Side-chain replacements in a nanobody modelled against a DUF6894 domain

The starting design was a nanobody (VHH) of 125 residues, directed at a DUF6894 domain-containing protein from the Rhizobium/Agrobacterium group. All structures were models, and every effect on binding was computed from them rather than measured.

Target sequence: MIRLYFHIRQGDRLSKDPEGAEFNDLETARAEAVRSARELLSQRVLNGEEIDGQAFELTSEDGAVVDTVRFRDVLRLHEE

Starting nanobody: QVQLVESGGGSVQAGGSLRLSCAASGSVSSIKTLGWFRQAPGKEREGVAALNRDNGNTYYANSVKGRFTVSLDNAKNTVYLQMNSLKPEDTALYYCAANDFIPPSALNPAMYVYWGQGTQVTVSA

Residues are numbered sequentially along each chain, not by an antibody convention. The binder met the target through its CDR3 loop. Binder residues 100–102, 113 and 114 lay along the target helix bearing Arg35, Glu39, Leu40 and Gln43. Binder residues 104–111 reached the target's strand residues Phe6, Ile8 and Phe56 and its acidic Asp17–Pro18–Glu19 loop. Each step was made on the best design so far, called the template.

1. Here Asp100Phe was examined. Binding was predicted to be enhanced, and the variant became the template. The binder's aspartate had hydrogen-bonded to target Gln43 but sat near the like charge of Glu39. Phenylalanine lay against Gln43 and bonded to it through the backbone, while binder Tyr114 gained a hydrogen bond to target Asn47. Relief of charge repulsion and added packing probably both contributed.

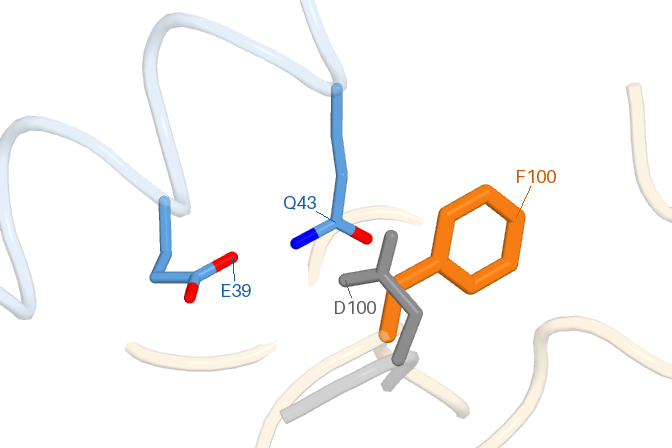
Asp100Phe beside target Glu39 and Gln43, with the old side chain gray, the new one orange and target residues blue. These views use one predicted model apiece and draw its polar contacts as dashes; the description keeps to bonds found in a majority of the models.

2. Asn99Gln/Pro104Arg, set against the template, gave weaker predicted binding and was discarded. Binder Asn99 had only grazed target Gln43, whereas Pro104 had rested on target Phe6 and Glu32. The variant could not be placed reliably. Exchanging a compact, rigid proline for a long, charged arginine may have disturbed the loop, but neither replacement was tested alone.

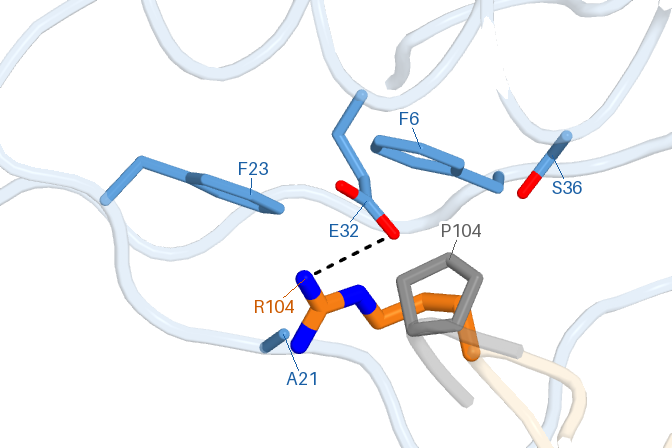
Pro104Arg with target Phe6, Ala21, Phe23, Glu32 and Ser36.

3. Variant Asn99Ser/Ser105Ala was classed as strongly affinity-enhancing in the model and became the template. Binder position 99 remained marginal. Ser105 had hydrogen-bonded to target Asp17 and Glu19, whereas alanine simply rested against Asp17. The binder lost its backbone bonds from Ala106 and Leu107 to Glu19, and Met111 left target Phe6. In exchange, Pro104 reached target Ser36, Leu107 met Pro18, and Asn108 bonded to the Ser15 backbone. The loop apparently settled into a better fit, though the credit could not be divided between the replacements.

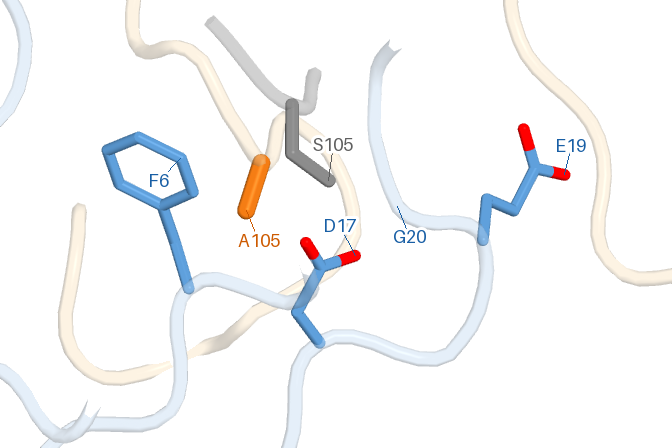
Ser105Ala with target Phe6, Asp17, Glu19 and Gly20.

4. The binder bearing Phe101Leu was predicted to engage the target far less tightly than the template did, and was set aside. The ring had covered target Ser36, Glu39 and Leu40, and with leucine no dependable arrangement emerged. A smaller, branched side chain presumably could not cover this helix face as a flat ring did.

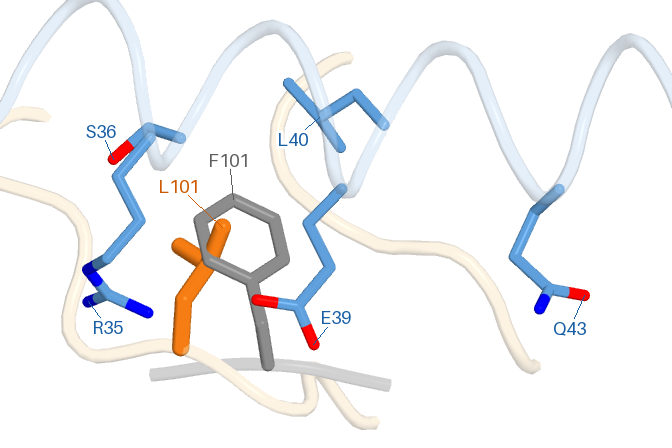
Phe101Leu with target Arg35, Ser36, Glu39, Leu40 and Gln43.

5. Val113Thr seemed to hurt predicted binding and was not kept. Threonine preserved valine's contact with target Gln43 and added a hydrogen bond to it. Elsewhere, however, the loop slipped back toward its earlier arrangement: the backbone bonds to target Glu19 returned, while binder Pro104, Ala105 and Leu107 lost their packing against Ser36, Asp17 and Pro18, respectively. The new bond evidently did not compensate.

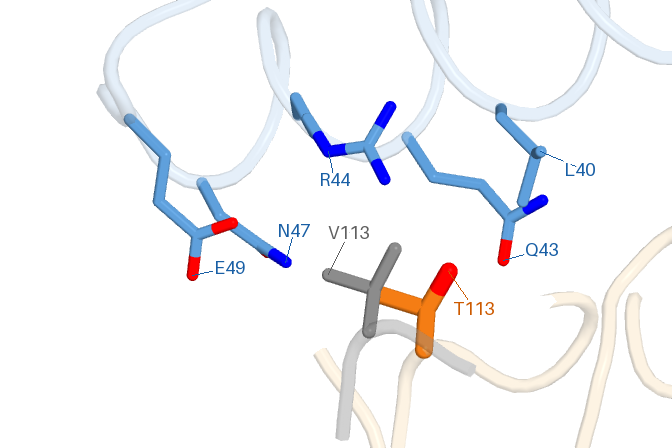
Val113Thr with target Leu40, Gln43, Arg44, Asn47 and Glu49.

6. Step 6 examined Ser99Leu/Tyr112Phe. Predicted binding was essentially unaffected, and the template stood. Leucine only brushed target Leu40 and Gln43, and phenylalanine gave up tyrosine's faint contact with Leu40. Gains elsewhere, including a backbone bond from binder Ala110 to target Arg44, came with losses such as the bond from Tyr114 to Asn47. These changes may have cancelled.

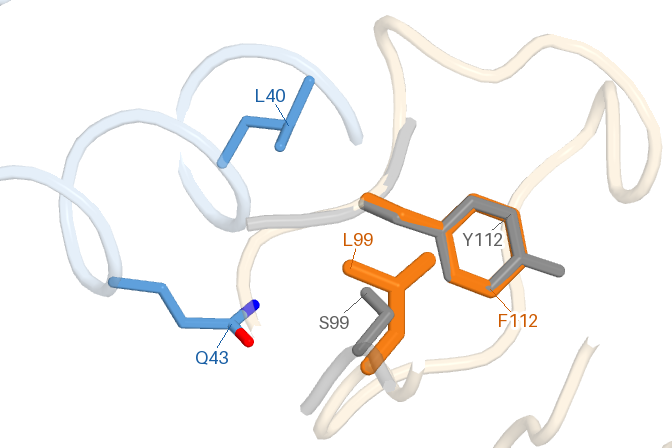
Ser99Leu/Tyr112Phe with target Leu40 and Gln43.

7. Compared with the template, Leu107Met/Asn108Ser was much weaker in predicted binding and was dropped. Binder Asn108 had hydrogen-bonded to the backbones of target Phe6 and Ser15 and to the Ser15 side chain, while lying along Ser15 through Asp17. Serine retained only contact with Asp17. Methionine kept leucine's contact with target Glu19 but lost Pro18. Either replacement could have been responsible.

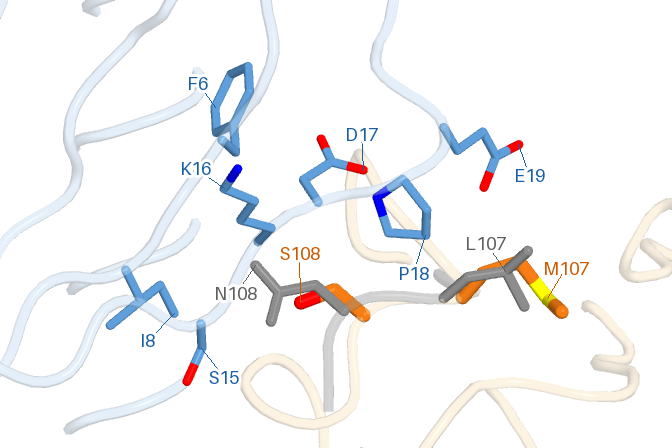
Leu107Met/Asn108Ser with target Phe6, Ile8, Ser15, Lys16, Asp17, Pro18 and Glu19.

8. Variant Ser99Thr was computed to be strongly affinity-lowering and was rejected. Serine had scarcely reached target Gln43, and threonine made no consistent contact. Yet binder Phe100 lost its backbone bond to Gln43, Pro104 left target Ser36, and Leu107 left Glu19. Since the larger leucine had been tolerated in step 6, bulk was an unlikely cause. Branching next to the backbone may instead have distorted the base of the loop.

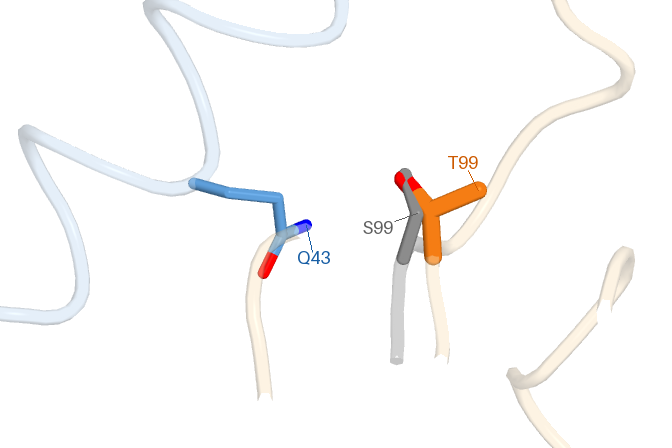
Ser99Thr with target Gln43.

9. With Leu107Asp, the binder was expected to hold the target far less tightly, so the template was retained. Leucine had lain against target Pro18 and Glu19, whereas the variant found no reliable position on the target. Aspartate probably both removed a useful nonpolar surface and brought negative charge to an already acidic loop.

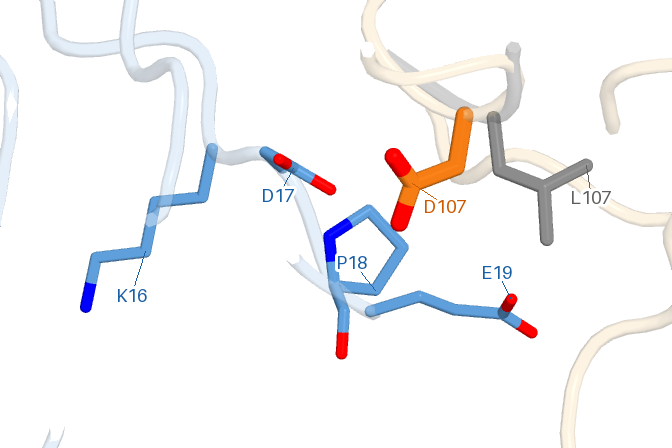
Leu107Asp, laid onto the earlier design's pose, with target Lys16, Asp17, Pro18 and Glu19.

10. Ile102Ser appeared to impair modelled binding and was not carried forward. Binder Ile102 had hydrogen-bonded to target Arg35 through its backbone. Serine lost that bond and made only glancing contact with Glu32. Because the bond did not involve the side chain, isoleucine may have served by holding the backbone in place.

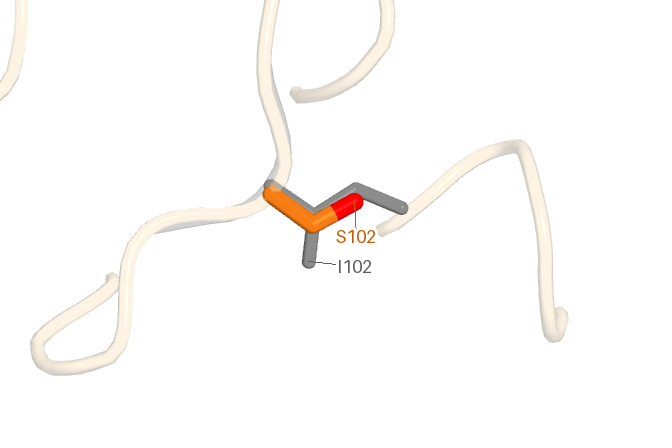
Ile102Ser, with no target residue close enough to be drawn.

11. Here Ala110Trp was examined. Predicted binding was diminished, and alanine was kept. Tryptophan maintained the contact with target Ile8 and added packing and a hydrogen bond to Ser15. As in step 5, however, the binder regained backbone bonds to Glu19 while losing packing against Ser36, Asp17 and Pro18. The large ring seemed to win local contacts by displacing the rest of the loop.

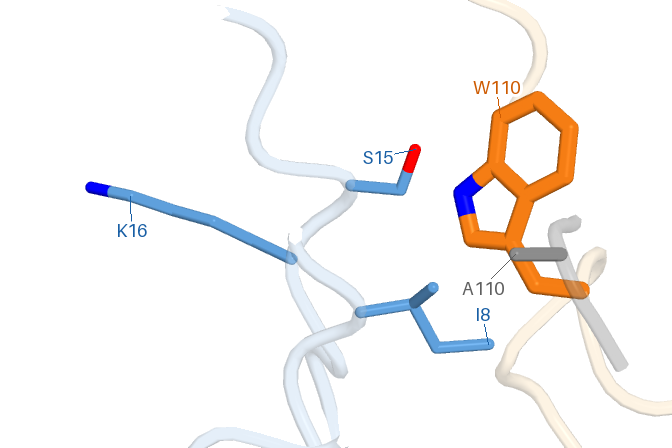
Ala110Trp with target Ile8, Ser15 and Lys16.

12. Asn108Val, measured in the models against the template, was predicted to be much weaker and was discarded. Valine touched target Asp17 but, lacking an amide, made none of asparagine's hydrogen bonds to Phe6 and Ser15. This single replacement showed the importance of binder Asn108, and suggested that its loss could have sufficed for the decline in step 7.

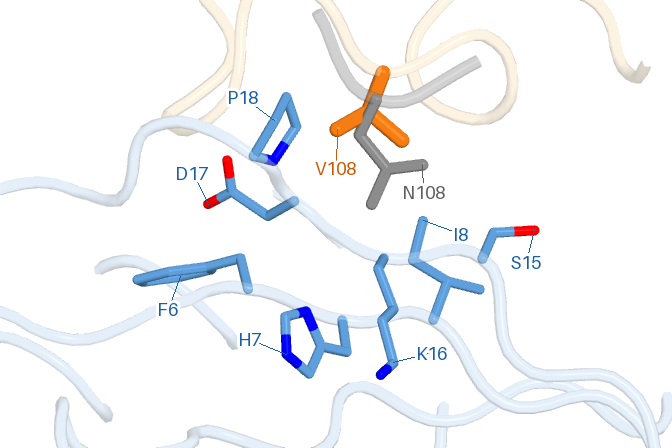
Asn108Val with target Phe6, His7, Ile8, Ser15, Lys16, Asp17 and Pro18.

13. Variant Tyr59Arg was predicted to be affinity-enhancing and became the template. The tyrosine, in the binder's CDR2, had made no lasting contact with the target. Arginine formed a salt bridge with target Glu19. Its long, positive side chain suited the acidic loop and added an attachment without costing any CDR3 contact.

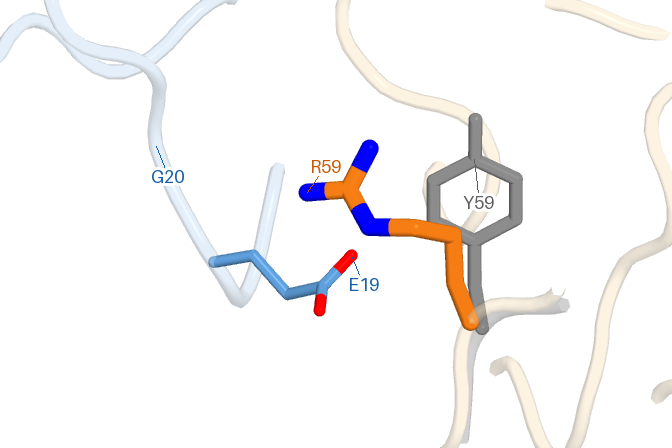
Tyr59Arg with target Glu19 and Gly20.

14. The binder bearing Ile102Val was predicted to engage the target about as tightly as the template did, and isoleucine stayed. The backbone bond to target Arg35 survived, and binder Met111 regained contact with target Phe6. Taken with step 10, this suggested that a branched, nonpolar side chain was enough to support the backbone here.

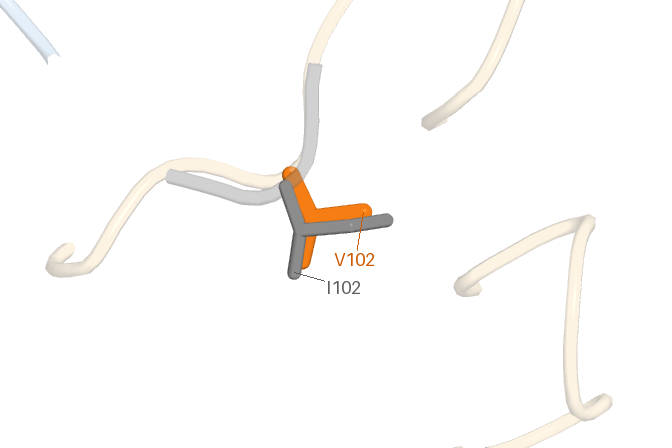
Ile102Val, with no target residue near enough to appear.

15. Phe101Leu, now tried on the template carrying Arg59, seemed to hurt predicted binding severely and was again rejected. Leucine touched target Glu39 and Leu40 but missed Ser36, and neighboring binder Ile102 lost its bond to Arg35. The salt bridge from CDR2 evidently could not make up for the missing ring.

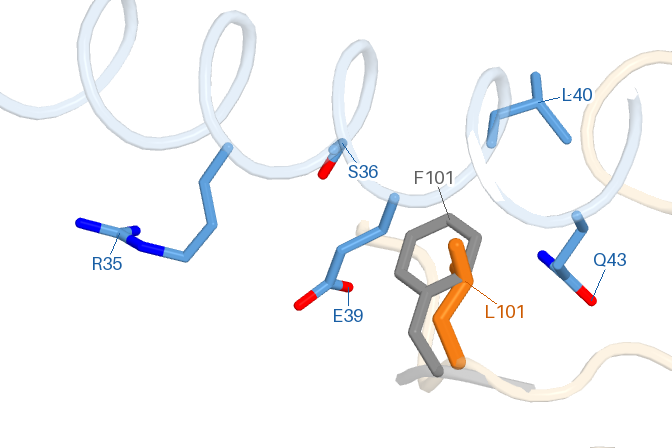
Phe101Leu with target Arg35, Ser36, Glu39, Leu40 and Gln43.

16. Step 16 examined Phe100Met/Leu107Val. Predicted binding was greatly diminished, and the template stood. Methionine reproduced phenylalanine's contacts with target Gln43. Valine stayed against Glu19 and bonded to it through the backbone, but lost Pro18. Binder Ala105 also left target Asp17, and Asn108 lost its bonds to Ser15. The losses clustered around position 107, although the paired change left the cause unproven.

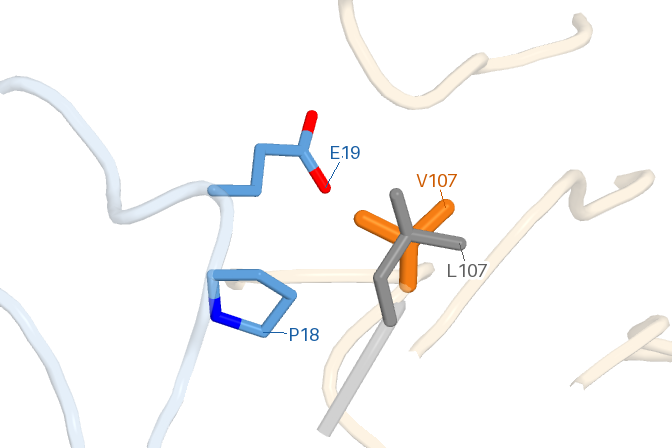
Leu107Val with target Pro18 and Glu19.

The best design was that of step 13, carrying Tyr59Arg/Asn99Ser/Asp100Phe/Ser105Ala. Its interface was modelled with confidence, and its predicted binding was far better than that of the starting design.

Final nanobody: QVQLVESGGGSVQAGGSLRLSCAASGSVSSIKTLGWFRQAPGKEREGVAALNRDNGNTRYANSVKGRFTVSLDNAKNTVYLQMNSLKPEDTALYYCAASFFIPPAALNPAMYVYWGQGTQVTVSA

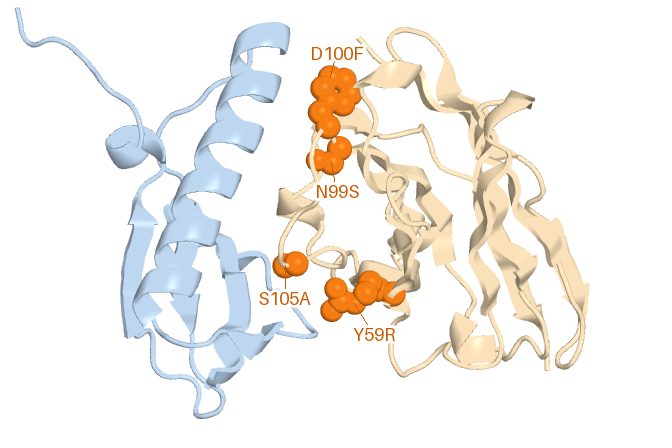
The whole final complex, with the target pale blue, the binder pale orange and the side chains that differ from the start as orange spheres.

Along the target helix, the predictions favored an aromatic ring at binder position 101, over Ser36, Glu39 and Leu40. They also favored uncharged phenylalanine at 100 and valine at 113, both against Gln43, and isoleucine or valine at 102, supporting the bond to Arg35. At the target's strands and acidic loop, they favored the asparagine amide at binder position 108, leucine at 107 against Pro18, a small residue at 110 and arginine at 59 opposite Glu19. The best design also had Pro104, Ala105, Met111 and Tyr114 in the interface, though none was tested singly.

The predictions disfavored negative charge near target Glu39 or the acidic loop, threonine at binder position 99, and bulk at 110. Added hydrogen bonds were no benefit when they came at the expense of the loop's packing against target Asp17, Pro18 and Ser36.